Biochemist: The target is a glycosyltransferase family 2 protein from Klebsiella, possibly just one domain, and the binder is a nanobody.

Target: MCKVSVIVPVYNVEKYLPECIDSLLKQTFEDVEFIFVNDGSTDLSSNILEKYKELDQRIIIINKTNGGVVTTRPIGLKSATGQYIMFLDSDDTLPPNAIETMYSLANSNNCERLC

Starting nanobody: QVQLQESGGGLVQAGGSLRLSCAASGIIGRINMAAWYRQTPGKQRERIAIIFLLGITFYVDSVKGRFTISRDDAKNTMYLQMNSLIPEDTAVYYCNLGGRKKGRFGDFWGRGTQVTVSS

Folding the sequences together gives this model.
Amino acid sequence: MCKVSVIVPVYNVEKYLPECIDSLLKQTFEDVEFIFVNDGSTDLSSNILEKYKELDQRIIIINKTNGGVVTTRPIGLKSATGQYIMFLDSDDTLPPNAIETMYSLANSNNCERLC
Amino acid sequence: QVQLQESGGGLVQAGGSLRLSCAASGIIGRINMAAWYRQTPGKQRERIAIIFLLGITFYVDSVKGRFTISRDDAKNTMYLQMNSLIPEDTAVYYCNLGGRKKGRFGDFWGRGTQVTVSS
């Protein structure tokens, strides 16, 4: 069990995905799982995910047939084990202290979900 | 404005080697990915090698084991080491860079360099 689950939908984002993953692996907060839900990508997105999983065991990959972001977030939520949940788009990044800051704030205010 | 300059192409005998370079100017952000494409007349451009952050690479089968893509982020330069060249490698080679500055993604192409492998 971890403190934070970060859920990232993935569909044909090979150009963006390495920067997104790199920003997550560089977070100061360590008690975190990263759940990537691959929505049937046809580019190198899946291959990139597998390579990064070899480097960091906090990465969890869920592969599904294409159905759009509306179908991918519930699958990520069902798999999540974190006390708090974050969503991140695969074309975004997080500053190094983002998860730590959000966890500290949420934990002080007894919130269920991080944005 | 980002500008790409390929160099290192030319004529080489089969079995020989070439090293292509792609120097980027005007980049103020981080290079997320670098790729080499090649094109023969009448055919679509083919991506033959790509390198991502942390040095993760992929190659098409026809060049795997013979070509090596690399990057030097300090110089904003990407390389393609081409060994054991065969006449089928004759093509115009293009570099392609993808990077992000201030949240905006840029996709940039060089003008190409000719590689000719004689039998």

Where is the site?

Structural biologist: Mostly on two helical stretches. The target offers acidic Glu14, Glu19 and Asp22, basic Lys15 and Lys51, and nonpolar surface around Pro18, Leu44, Ile48 and Tyr52. Numbering is sequential along each chain, not an antibody scheme. All structures and outcomes here are predictions of the interface, untested by experiment. Each variant is compared with the template, the best design so far.

Biochemist: What happens with Asn32→Ser and Met33→Arg in CDR1, Leu54→Pro in CDR2 and Asp107→Tyr in CDR3?

Structural biologist: The modelled interface deteriorates sharply, leaving no reliable pose. In the template, Asn32 hydrogen-bonds to target Glu19, Leu54 rests against target Tyr52 and Leu55, and Met33 and Asp107 engage target Lys15. Swapping a salt bridge to that lysine for a nearby positive charge may hurt, but no substitution is isolated.

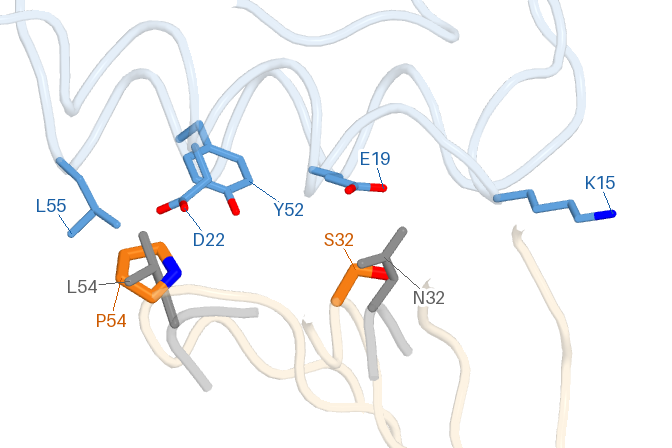
Asn32→Ser and Leu54→Pro near target Glu19, Tyr52 and Leu55, with old side chains gray, new ones orange and target residues blue. Throughout, dashed lines are the polar contacts of just the one model drawn; the discussion ignores those that don't recur across predictions.

Biochemist: And Phe52→Met with Phe58→Trp, in CDR2?

Structural biologist: Again a large deterioration, with no dependable placement. The two phenylalanines share target Leu44 and Ile48, and their rings probably fit that surface better than a flexible chain and a bulkier ring do.

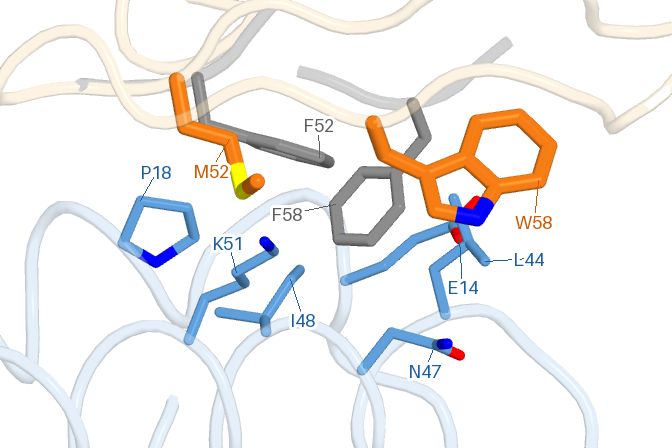
Phe52→Met and Phe58→Trp near target Pro18, Leu44 and Ile48.

Biochemist: Leu54→Arg, with Phe105→Gln in CDR3?

Structural biologist: The modelled interface improves, and this becomes the template. Arg54 still lies against target Tyr52 and adds a salt bridge to target Asp22. That plausibly outweighs the losses: Gln105 gives up the phenylalanine's packing on target Lys15 and Tyr16, and binder Arg100 releases target Glu19 and Asp91.

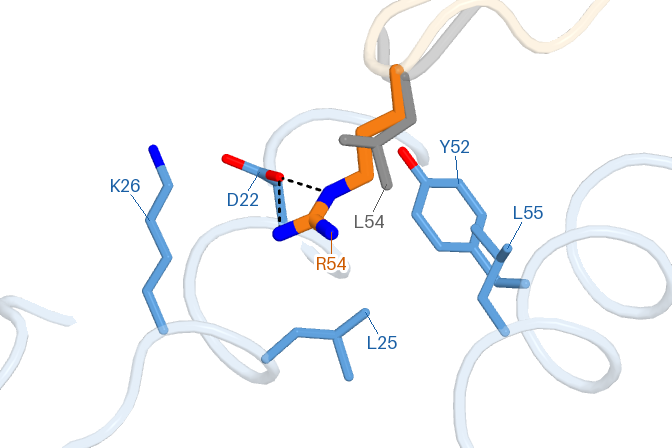
Leu54→Arg near target Asp22, Tyr52 and Leu55.

Biochemist: Gly103→Lys, in CDR3?

Structural biologist: No real change, so the template stays. The glycine has no lasting contact, and the lysine only grazes target Glu19. Neighbors gain contacts, including a salt bridge from binder Arg100 to that glutamate, without net benefit.

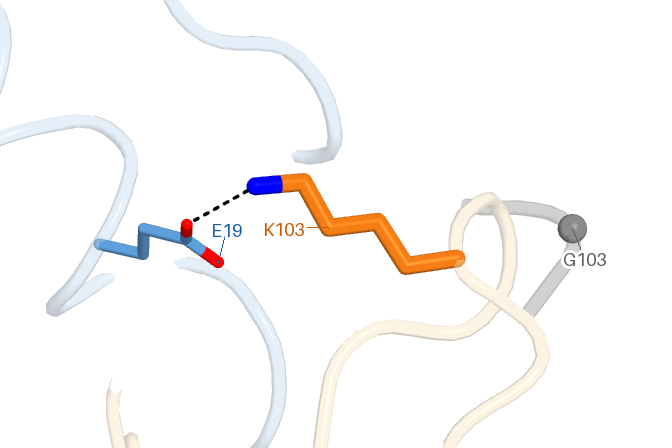
Gly103→Lys near target Glu19, with the old binder overlaid on the new pose.

Biochemist: Ile56→Arg, in CDR2?

Structural biologist: The modelled interface deteriorates badly, and the pose becomes uncertain. Ile56 sits against target Lys51 and Tyr52, so arginine likely spoils a compact hydrophobic fit while bringing like charges together.

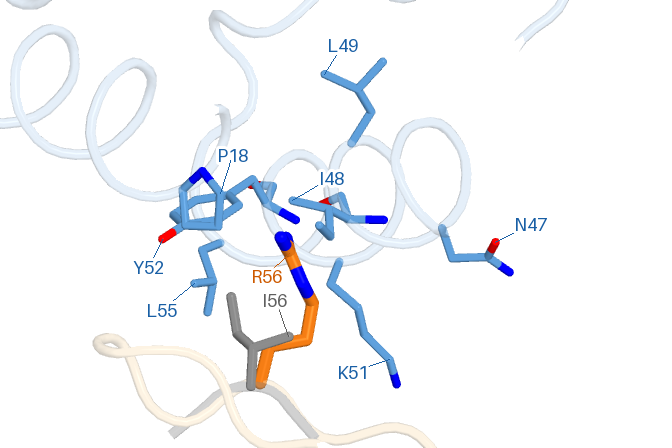
Ile56→Arg near target Lys51 and Tyr52, overlaid on the earlier design's pose.

Biochemist: Lys101→Glu, in CDR3?

Structural biologist: This improves the modelled interface and is carried forward. The lysine only brushes target Tyr16, Glu19 and Thr93, and the glutamate holds no contact. Binder Arg100 regains its packing and salt bridge with target Glu19, so the benefit may be indirect, though that bridge also returns with Gly103→Lys, to no advantage.

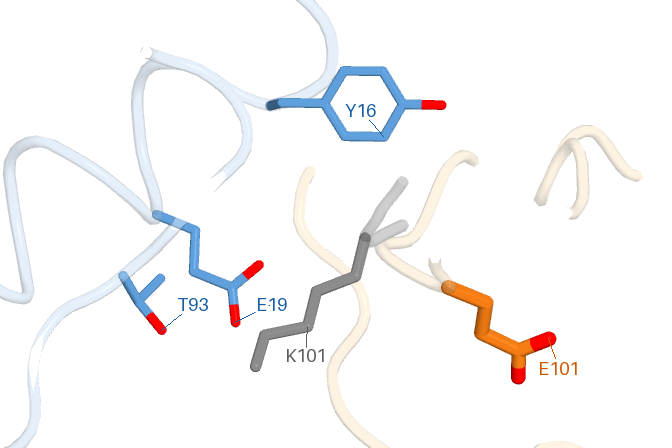
Lys101→Glu near target Tyr16, Glu19 and Thr93.

Biochemist: Leu53→Ile in CDR2, with Gly103→Lys?

Structural biologist: The modelled interface holds level, and neither is kept. Ile53 retains the leucine's packing on target Pro18 and Asp22 but loses target Glu19, which binder Arg30 now bridges. Lys103 finds no partner.

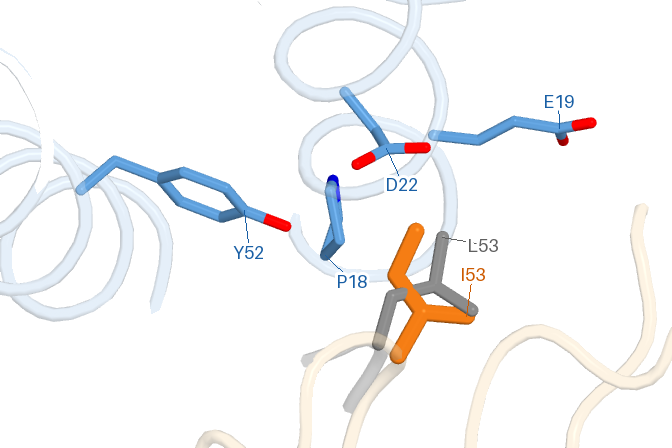
Leu53→Ile near target Pro18, Glu19 and Asp22.

Biochemist: Asn32→Arg, Phe52→Met, Leu53→Arg and Arg100→Lys?

Structural biologist: A steep deterioration, with no trustworthy pose. The original residues all touch target Pro18 or Glu19. Even beside an acidic patch, added positive charge apparently cannot replace their fit, though the blame cannot be divided.

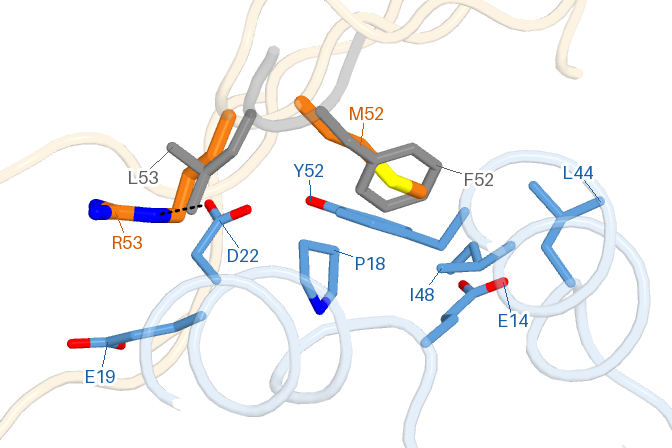
Leu53→Arg and Phe52→Met near target Pro18, Glu19 and Ile48.

Biochemist: Leu53→Ile with Ile56→Tyr?

Structural biologist: The modelled interface deteriorates. Tyr56 keeps the isoleucine's partners, target Lys51 and Tyr52, but Ile53 now scarcely reaches target Pro18 and Asp22. Since Ile53 appears in a neutral variant, the larger ring may be shifting the loop.

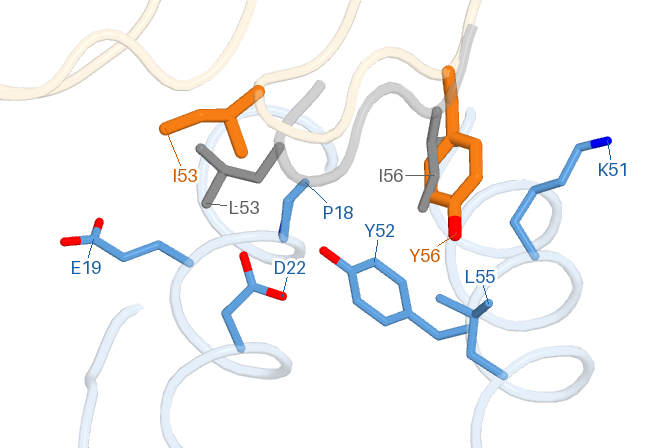
Leu53→Ile and Ile56→Tyr near target Pro18, Asp22, Lys51 and Tyr52.

Biochemist: Gln105→Ser?

Structural biologist: Essentially unchanged, so Gln105 stays. Serine touches target Tyr16 where glutamine has no stable contact, and binder Met33 meets target Lys15, but these additions seem to matter little.

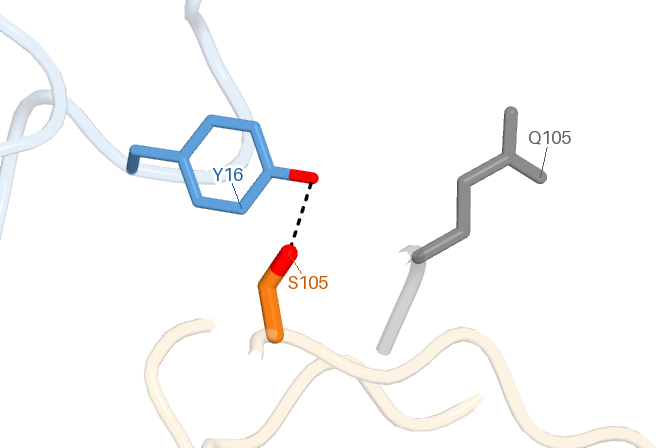
Gln105→Ser near target Tyr16, with the old binder overlaid on the new pose.

Biochemist: Asn32→Leu, Phe52→Tyr, Leu53→Ile and Lys102→Gly?

Structural biologist: The modelled interface neither improves nor deteriorates, and the template stands. Leu32 contacts target Glu19 without the asparagine's hydrogen bond. Binder Tyr52 keeps target Pro18 and Ile48 but loses target Leu44, Ile53 keeps target Pro18 and Asp22, and position 102 remains free. Similar shapes seem tolerated.

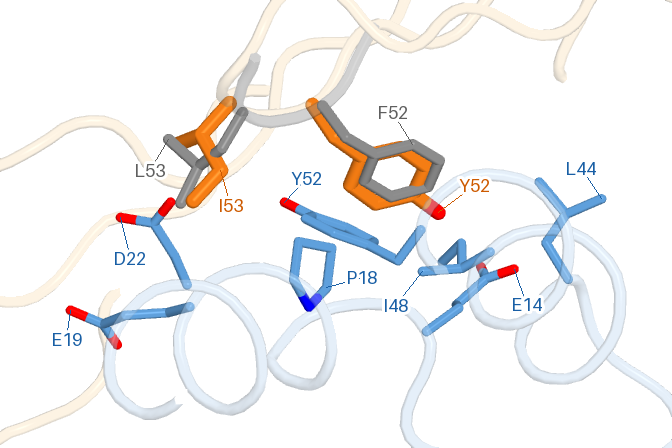
Phe52→Tyr and Leu53→Ile near target Pro18, Asp22, Leu44 and Ile48.

Biochemist: Arg30→Lys in CDR1, with Phe52→Tyr, Phe58→Arg and Arg104→Ile?

Structural biologist: The deterioration is severe, and no pose is convincing. Arg30 normally bridges to target Asp22, while Arg104 has no partner. Arg58 is a plausible culprit, since it replaces a ring spanning target Leu44, Asn47, Ile48 and Lys51 with a positive charge.

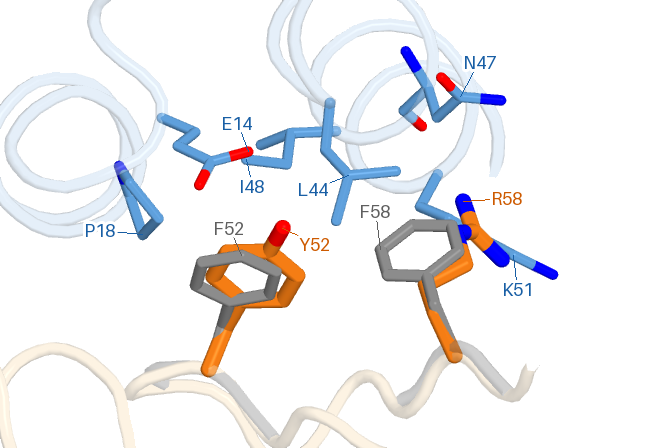
Phe58→Arg and Phe52→Tyr near target Leu44, Ile48 and Lys51, overlaid on the earlier design's pose.

Biochemist: Arg30→Gly with Arg54→Tyr?

Structural biologist: The modelled interface deteriorates greatly. Both salt bridges to target Asp22 disappear. Gly30 just skims target Glu19, and Tyr54 hydrogen-bonds to the aspartate while staying against target Tyr52. A neutral partner appears to be a poor replacement for the charges.

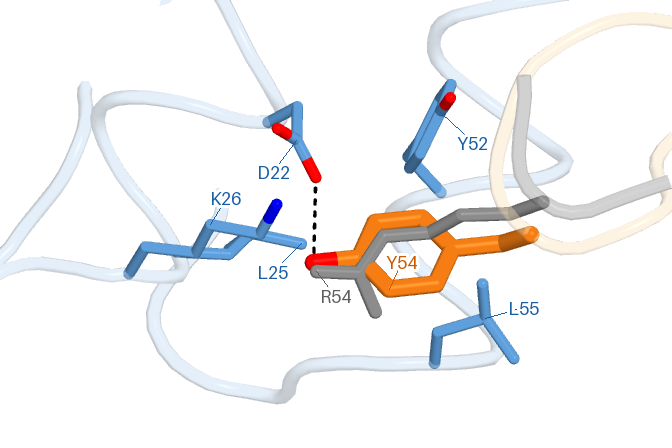
Arg54→Tyr near target Asp22 and Tyr52.

Biochemist: Phe52→Lys, Arg54→Gln, Ile56→Thr and Asp107→Arg?

Structural biologist: Another large deterioration, without a credible pose. Two hydrophobic binder residues turn polar or charged, and the side chains that bridge to target Asp22 and Lys15 are replaced. Any of these could contribute.

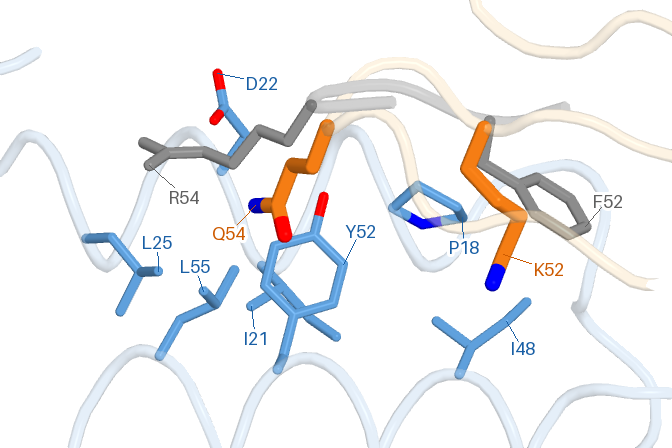
Phe52→Lys and Arg54→Gln near target Pro18, Asp22 and Ile48, overlaid on the earlier design's pose.

Biochemist: Asn32→Leu, Met33→Phe, Gly103→Lys and Arg104→Gly?

Structural biologist: The modelled interface improves greatly, and all four enter the template. Leu32 trades a hydrogen bond for packing across target Tyr16 and Glu19. Phe33 lies against target Lys15, which the template's methionine does not hold, and binder Phe52 gains target Glu14. Lys103 stays free, and Gly104 grazes target Tyr16. Leu32 and Lys103 also occur in neutral variants, which points toward Phe33, Gly104 or the combination.

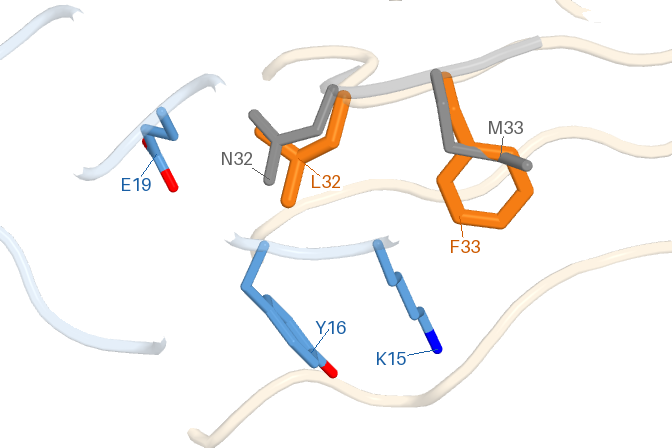
Asn32→Leu and Met33→Phe near target Lys15, Tyr16 and Glu19.

Biochemist: Phe33→Leu, Leu53→Glu, Lys102→Gly and Gly104→Ser?

Structural biologist: The modelled interface deteriorates heavily. Leu33 still meets target Lys15, while Gly102 and Ser104 hold nothing. Glu53 loses the leucine's packing on target Pro18 and Glu19, and binder Arg30 loses its bridge to target Asp22. Repulsion from the acidic patch is a likely contributor.

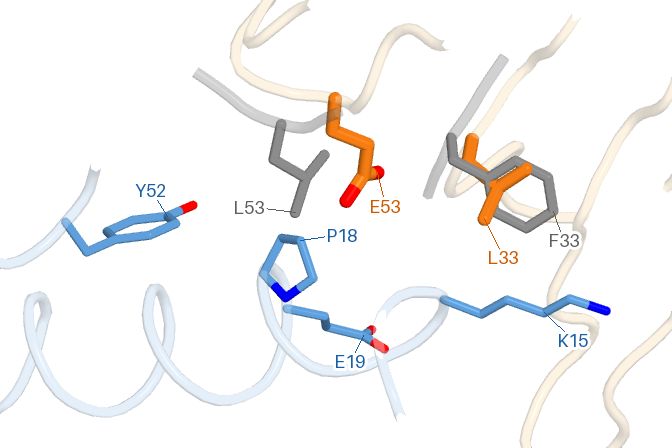
Leu53→Glu and Phe33→Leu near target Lys15, Pro18 and Glu19.

Biochemist: Which design is best overall?

Structural biologist: The one carrying Asn32→Leu, Met33→Phe, Leu54→Arg, Lys101→Glu, Gly103→Lys, Arg104→Gly and Phe105→Gln. Its modelled interface is confident and much improved over the start.

Final nanobody: QVQLQESGGGLVQAGGSLRLSCAASGIIGRILFAAWYRQTPGKQRERIAIIFLRGITFYVDSVKGRFTISRDDAKNTMYLQMNSLIPEDTAVYYCNLGGREKKGQGDFWGRGTQVTVSS

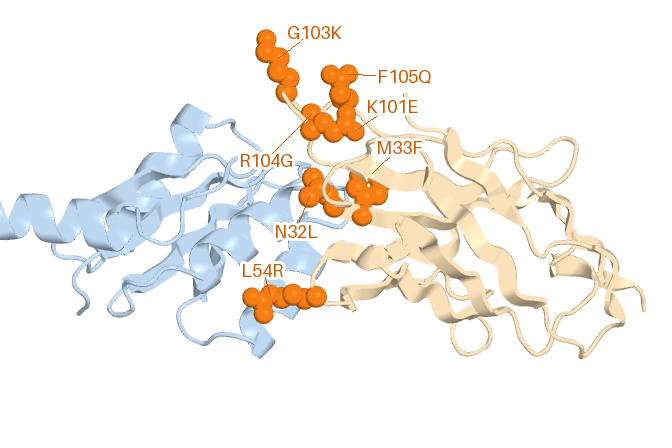
The final complex, with the target pale blue, the binder pale orange and side chains that differ from the start as orange spheres.

Biochemist: What does this target want from a binder?

Structural biologist: The predictions favor a hydrophobic CDR2 core: aromatic rings at binder 52 and 58 over target Leu44 and Ile48, leucine or isoleucine at 53 against target Pro18, and isoleucine at 56. Around it, they favor binder Arg30, Arg54 and Arg100 facing target Glu19 and Asp22, with framework Arg47 paired to target Glu14. Binder Leu32 and Phe33 cover target Lys15, Tyr16 and Glu19 in the best design, while binder 101 prefers glutamate to lysine despite making no contact.

The predictions argue against charged residues in that core, larger rings at binder 56 or 58, and removing the positive charges facing target Asp22, though most of this evidence comes from combined substitutions.